The target is an excisionase-family DNA-binding domain protein from Actinomycetes, and the sequence shown may be just one domain of it. Its binding site combines a largely hydrophobic helical surface with strands and loops that expose backbone and several charged side chains.

Target sequence: MGATERDVLFANEVNQRQAQELIGLLSGRNARFTAESDGGGAARQVPAELSGLIAKLVHAVARGQAVTVTTMPEELTTTAAAQLLGISRPTLMRKVNAGEIPSRKVGAHTRLRTEDVLRERRERRQRQLAALDELRDLEEF

The starting design is a 67-residue minibinder that meets the site with its strands: VIFAVNGDPVVVPVPENGRFRLSYTNEDGRVLRLTFRRRVRDGIVRLTITFEADDGRSLTLPFTFRH

The two are predicted to dock like this:
Amino acid sequence: MGATERDVLFANEVNQRQAQELIGLLSGRNARFTAESDGGGAARQVPAELSGLIAKLVHAVARGQAVTVTTMPEELTTTAAAQLLGISRPTLMRKVNAGEIPSRKVGAHTRLRTEDVLRERRERRQRQLAALDELRDLEEF
Amino acid sequence: VIFAVNGDPVVVPVPENGRFRLSYTNEDGRVLRLTFRRRVRDGIVRLTITFEADDGRSLTLPFTFRH
């Protein structure tokens, strides 16, 4: 999809030092984030991808590496959603029609929320990784 | 908002003109809080990510986008 905007952050020396000080809190492959609700709700575990992203972000800043952040539209066409999932548009439509991926109609067009599409992508990757772990040995976190 | 570091996209559900918070606790019980704040104005999106350790250390990373 060509509507993505991006920004690149080059960490200055202060950012690098601050990140280096935080790395000790994030070191180790066992580290996980939990989401906490205001108002006394129960803590939730965040997806492993988000935890990994945050660790990668802090490590990149600590090393002075450029950090690229992109945005996508909040809603996607079916064509764009299929591309993001790496499946054909007909396959996507079968999933949508079966209620497997949330959608809504805007006139005659079907739209999907970007977060719902990426959640589906994440779940598919989790199933793939689980299958690989069953067959294969070590991986790095 | 889609947040990608070096090409690994992950969705962070930051409300327009709002925030999303996470807490991280390491194996030693130390806590790091993250606040993602998003402000949208005139087609410009500002995203800040603030890390706050339980001992007062912090890091703030600002990003600016156009739509």
């Amino acid at each position: 999809m060509g509507a993505t905007e991006r920004d690149v952050l080059f960490a200055n020396e202060v950012n690098q030092r601050q990140a280096q000080e935080l790395i000790g809190l994030l070191s180790g492959r066992n580290a996980r984030f939990t989401a906490e609700s205001d108002g006394g709700g129960a803590a939730r575990q965040v997806p492993a991808e988000l935890s990994g992203l945050i660790a990668k972000l802090v490590h990149a800043v600590a090393r002075g590496q450029a950090v690229t952040v992109t945005t996508m539209p909040e809603e996607l066409t079916t064509t764009a959603a299929a591309q993001l999932l790496g499946i054909s548009r007909p396959t996507l439509m079968r999933k949508v029609n079966a209620g497997e991926i949330p959608s809504r109609k805007v006139g005659a067009h079907t739209r999907l929320r970007t977060e719902d599409v990426l959640r589906e992508r994440r779940e598919r990757r989790q199933r793939q990784l689980a299958a690989l772990d069953e067959l294969r040995d070590l991986e790095e976190f | 908002v889609i947040f990608a570091v070096n090409g690994d996209p992950v969705v962070v559900p930051v409300p327009e003109n709002g925030r999303f918070r996470l807490s991280y606790t390491n194996e030693d019980g130390r806590v790091l809080r993250l606040t993602f704040r998003r402000r949208v104005r005139d087609g410009i999106v500002r995203l800040t990510i603030t890390f706050e350790a339980d001992d007062g250390r912090s890091l703030t990373l600002p990003f600016t986008f156009r739509h």

Every structure and binding outcome here comes from computation, and nothing has been measured.

## Mutant 1

True or false: I to V at position 2, with F to L at position 3, weakens the starting design's binding.

Prediction: False, it binds more strongly. On the binder's first strand, V2 stays against target M72, T114 and L118 and adds a backbone hydrogen bond to M72. L3 only grazes target L53 and V69, where phenylalanine rested. Binder A4 and N6 gain hydrogen bonds to the backbone of target T70 and T68, so smaller side chains may let the strands pair more closely. Both changes enter the running best.

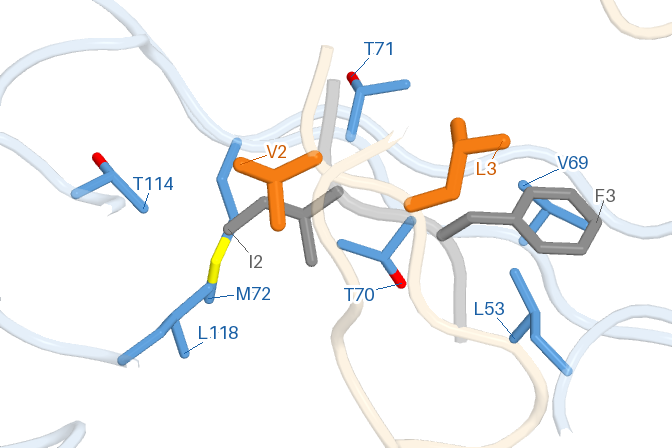
I to V at position 2 and F to L at position 3 near target L53, V69 and M72, with old side chains gray, new ones orange and target residues blue. Dashes in these pictures mark polar contacts in a single prediction; the text goes by what most predictions agree on, which may be fewer bonds.

## Mutant 2

Can you tell whether V to I at position 2, with L to I at position 61, damages the interface?

Prediction: Yes, binding likely suffers. Binder I2 keeps valine's contacts, including the backbone bond. On the sixth strand, I61 holds target L9 and L57 but loses V61. Branching nearer the backbone may fit this hydrophobic patch poorly, though neither change is tested alone. Both are dropped.

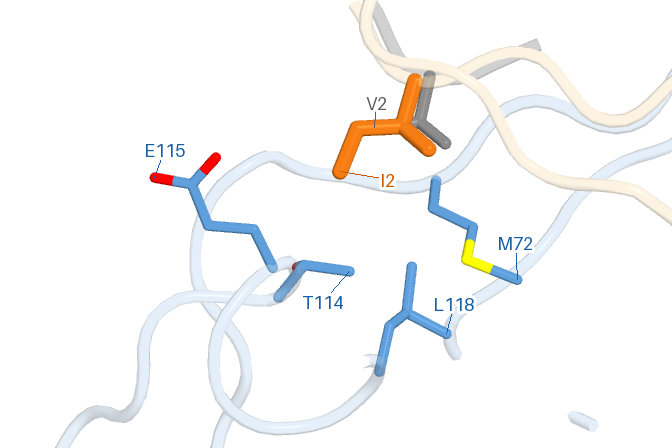
V to I at position 2, near target M72, T114 and L118.

## Mutant 3

What would you expect F to A at position 51, with R to L at position 57, to do to binding?

Prediction: Probably nothing. On the fifth strand, A51 gives up the ring's contacts with target L57 and V58 and scarcely reaches target L22. Binder L57 loses arginine's hydrogen bond to target E21 but lies against target Q18, E21 and L22. Losses and gains may cancel, and the running best stands.

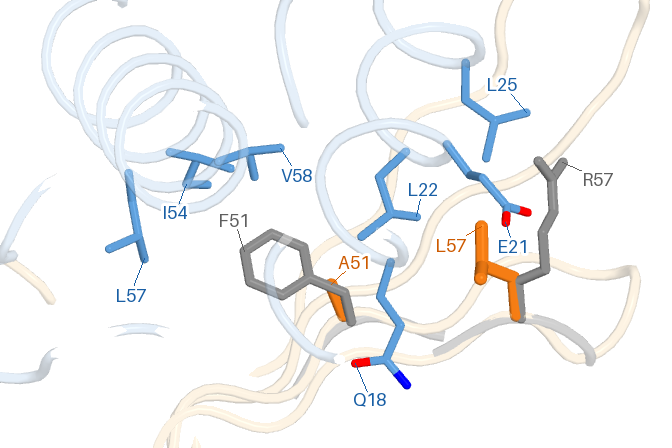
F to A at position 51 and R to L at position 57, near target E21, L22, L57 and V58.

## Mutant 4

How would R to Y at position 57, with F to R at position 65, alter the interaction?

Prediction: It would weaken it. Binder Y57 hydrogen-bonds to the backbone of target Q18 instead of E21. Farther along the sixth strand, R65 forms a salt bridge with target D7 but surrenders phenylalanine's packing across E5, R6, D7, V69 and T71. That lost coverage is a plausible cause, and neither change is kept.

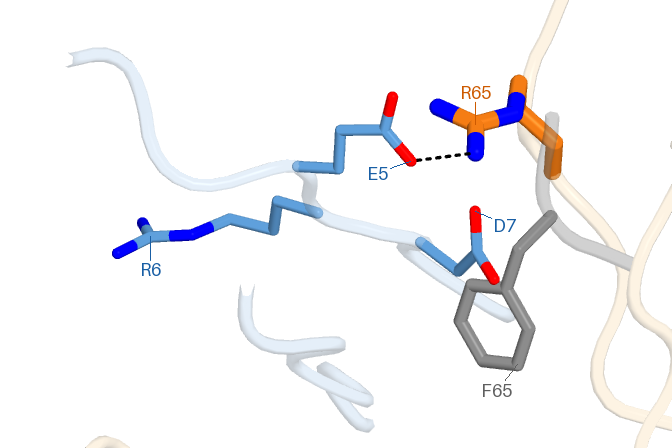
F to R at position 65 near target E5, R6 and D7, with the old binder laid onto the new pose.

## Mutant 5

True or false: R to Q at position 21 makes this a weaker binder.

Prediction: False; its binding barely shifts. This third-strand residue stops resting against target E36 but keeps their backbone hydrogen bond, which suggests that arginine's charge adds little. The running best retains R21.

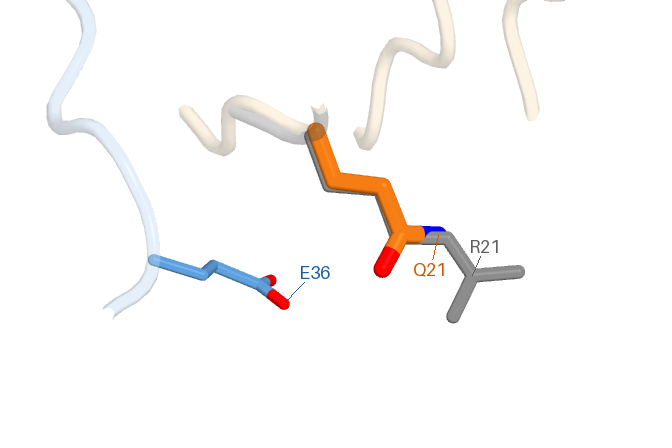
R to Q at position 21, beside target E36.

## Mutant 6

Would you say that A to Q at position 4, with A to I at position 53, harms the interface?

Prediction: No, binding likely holds. Binder Q4 preserves the backbone bond to target T70. On the fifth strand, I53 settles against target L22 and L25, which alanine hardly reached. The contacts do not explain why this extra packing brings no gain. Neither change carries forward.

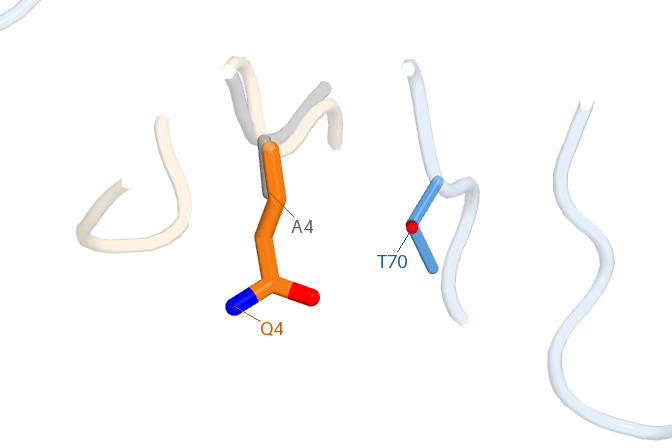
A to Q at position 4, beside target T70.

## Mutant 7

What, if anything, should N to Q at position 6, with Y to W at position 24, do to binding strength?

Prediction: Probably very little. In a binder loop, Q6 keeps the bonds to target T68 and also reaches K56, A66 and V67. On the third strand, W24 retains target L26, A31 and F33 but loses R32. Both substitutions preserve the general chemistry, which may be enough here. The running best is unchanged.

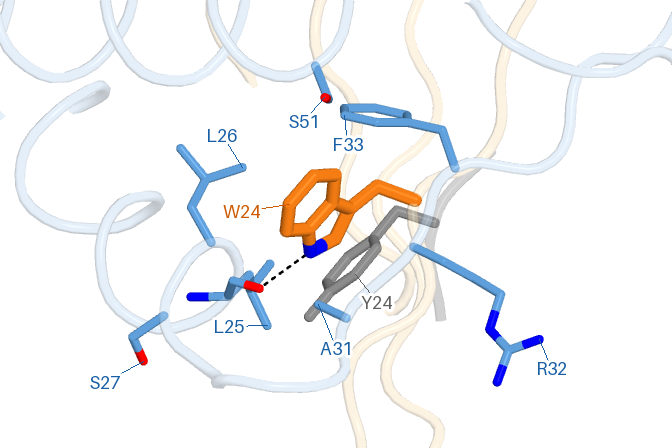
Y to W at position 24, near target L26, A31, R32 and F33.

## Mutant 8

How would F to Y at position 51 affect the interaction?

Prediction: It likely wouldn't change it. The ring stays against target L22 and V58, trades target L57 for I54, and gains a hydrogen bond to the I54 backbone. That bond may only repay the cost of burying a hydroxyl. Binder F51 stays.

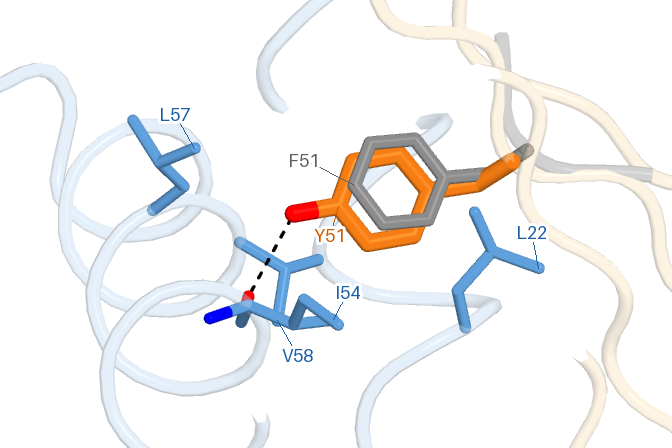
F to Y at position 51, among target L22, I54, L57 and V58.

## Mutant 9

True or false: R to Y at position 21, with H to K at position 67, loosens the binder's hold.

Prediction: False; binding stays about level. Binder Y21 keeps both the packing and the backbone bond with target E36. At the binder's tail, histidine only brushed target E5, and lysine finds no lasting partner. Little seems to be at stake, and neither change is adopted.

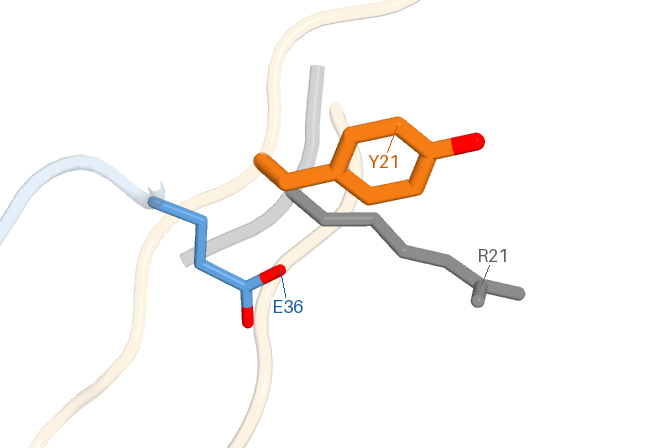
R to Y at position 21, beside target E36.

## Mutant 10

Can you tell whether D to P at position 8, with L to F at position 61, hurts the interface?

Prediction: No, binding is likely maintained. On the second strand, P8 forfeits aspartate's salt bridge to target K56. Binder F61 covers target L9, L57 and V61, just as leucine does. Either the bridge matters little or the larger ring compensates. The running best stands.

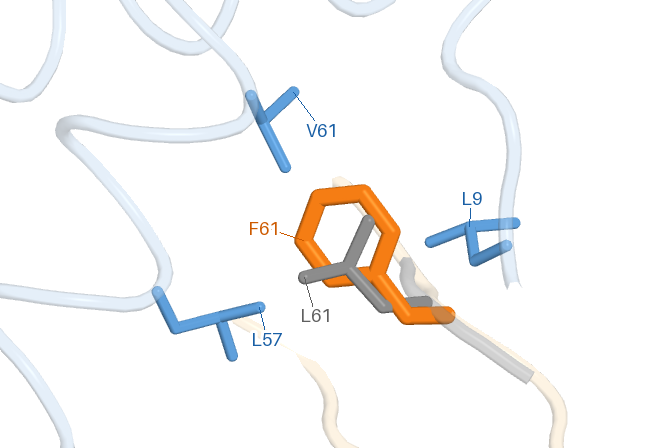
L to F at position 61, near target L9, L57 and V61.

## Mutant 11

What do you expect L to R at position 3, with F to S at position 65, to do to binding?

Prediction: Probably weaken it. Binder R3 makes a backbone bond to target T70, while binder A4 loses its own. S65 hydrogen-bonds to target D7 but lacks the ring's broad packing, and binder T64 loses its bond to D7. Either change could contribute, and both are discarded.

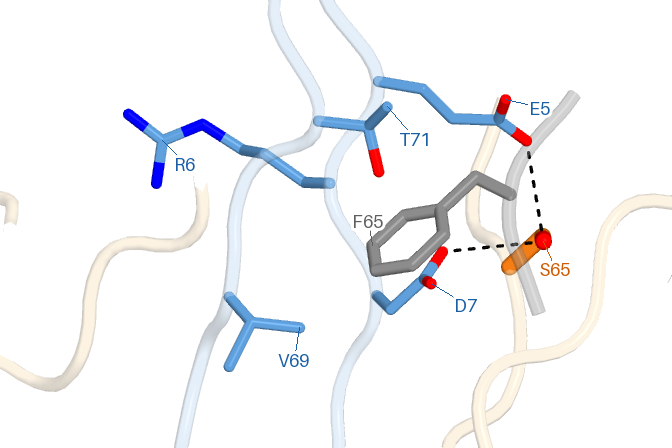
F to S at position 65, near target E5, R6, D7, V69 and T71.

## Mutant 12

How would V to A at position 10, with L to V at position 34, change the interaction?

Prediction: It would strengthen it. On the second strand, A10 still meets target E49, L50 and L53. On the fourth, V34 keeps target F33 but releases I54. Binder L22 now reaches target L50 and I54, and binder D8 gains a salt bridge to target R121. Trimming these side chains may let their neighbors settle closer. The pair joins the running best.

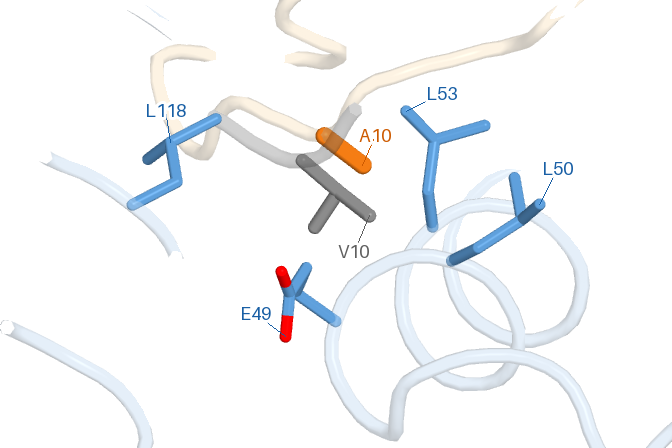
V to A at position 10, near target E49, L50 and L53.

## Mutant 13

True or false: H to R at position 67 weakens binding.

Prediction: False; binding hardly moves. In the running best, the terminal histidine now touches and hydrogen-bonds to target E5. Arginine substitutes a salt bridge, perhaps an even trade at a chain end. Binder H67 remains.

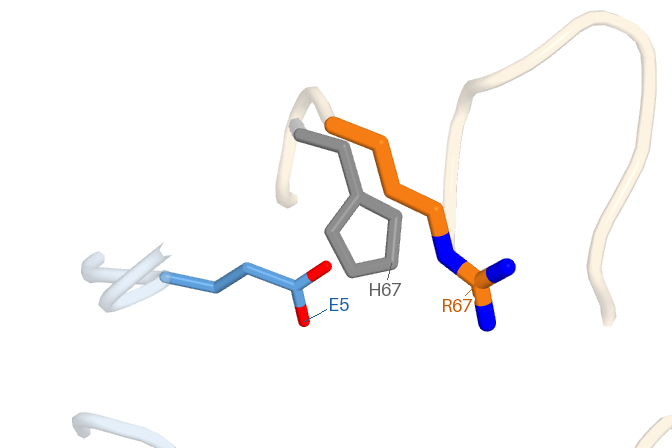
H to R at position 67, beside target E5.

## Mutant 14

Could you say whether V to M at position 1 damages the interface?

Prediction: No, it likely benefits binding. Valine has no consistent partner at the start of the first strand, whereas the longer methionine lightly touches target T71 and E74. Binder P9 also shifts from target L118 to L84. These small differences do not clearly explain the gain. M1 enters the running best.

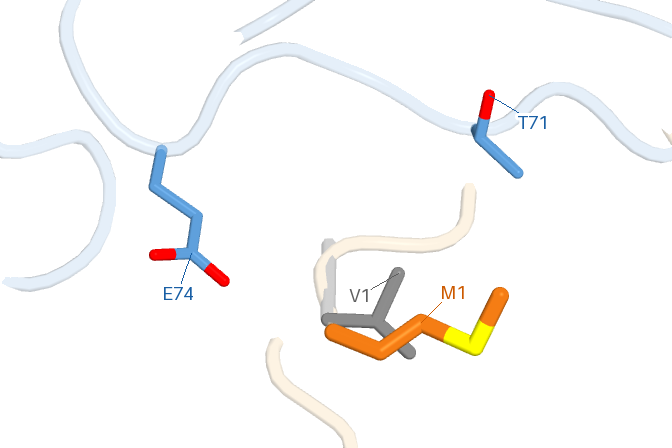
V to M at position 1, near target T71 and E74.

## Mutant 15

What effect on binding would you expect from S to H at position 23, with T to S at position 60?

Prediction: Probably none. On the third strand, H23 moves its packing from target E36 to T34, and its backbone stays paired with T34. Binder S60, like threonine, only skims target N15. The preserved pairing may be what counts. Neither change is retained.

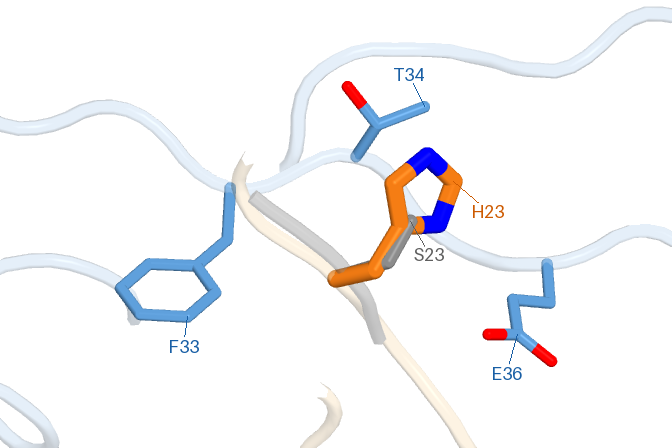
S to H at position 23, near target F33, T34 and E36.

## Mutant 16

How would T to R at position 64 affect the interaction?

Prediction: It would likely leave it as it is. Either residue bonds to target D7 through the backbone of the binder's sixth strand, so the side chain appears to matter little. The running best keeps T64.

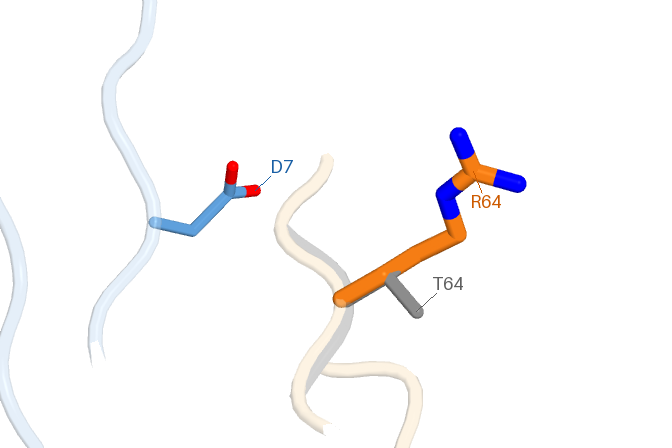
T to R at position 64, beside target D7.

## Mutant 17

True or false: F to E at position 65 makes this a weaker binder.

Prediction: True, it becomes weaker. Glutamate keeps target T71 but loses E5, R6, D7 and V69. Repulsion from the acidic residues may contribute, but the mutants carrying arginine or serine here also fare worse, so the missing aromatic surface is the likelier common cause. Binder F65 stays.

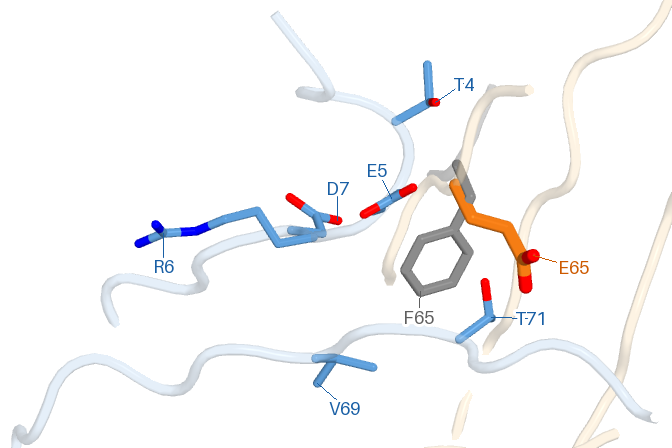
F to E at position 65, near target E5, R6, D7, V69 and T71.

## What this target wants

The overall best is mutant 14, predicted to bind far better than the start. It carries V to M at position 1, I to V at position 2, F to L at position 3, V to A at position 10 and L to V at position 34.

Final sequence: MVLAVNGDPAVVPVPENGRFRLSYTNEDGRVLRVTFRRRVRDGIVRLTITFEADDGRSLTLPFTFRH

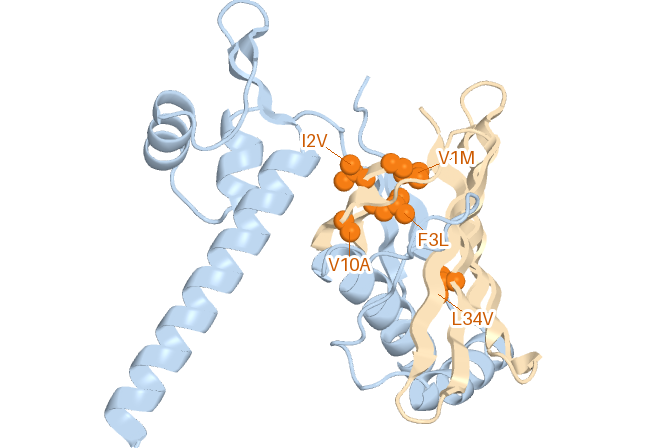
The whole final complex, with the target pale blue, the binder pale orange and side chains that differ from the start as orange spheres.

The predictions favor backbone pairing around a hydrophobic center. Binder positions 2, 4 and 6 pair with target M72, T70 and T68, and positions 21 and 23 with target E36 and T34. Between these edges, binder L22, Y24, L32 and V34 gather around target F33, while binder F51, L59 and L61 cover the helices.

Modest nonpolar side chains are favored at binder positions 2 and 3 and at 10 and 34, although each gain belongs to a pair of changes. Methionine is preferred to valine at position 1. Position 61 appears to suit leucine or phenylalanine, both of which reach target V61, and position 65 favors phenylalanine spanning the target's strands.

The predictions argue against charged or small polar residues at binder position 65 and, less certainly, isoleucine at 61. The substitutions tried at positions 4, 21, 23 and 64, which bond through their backbones, bring no expected gain in binding.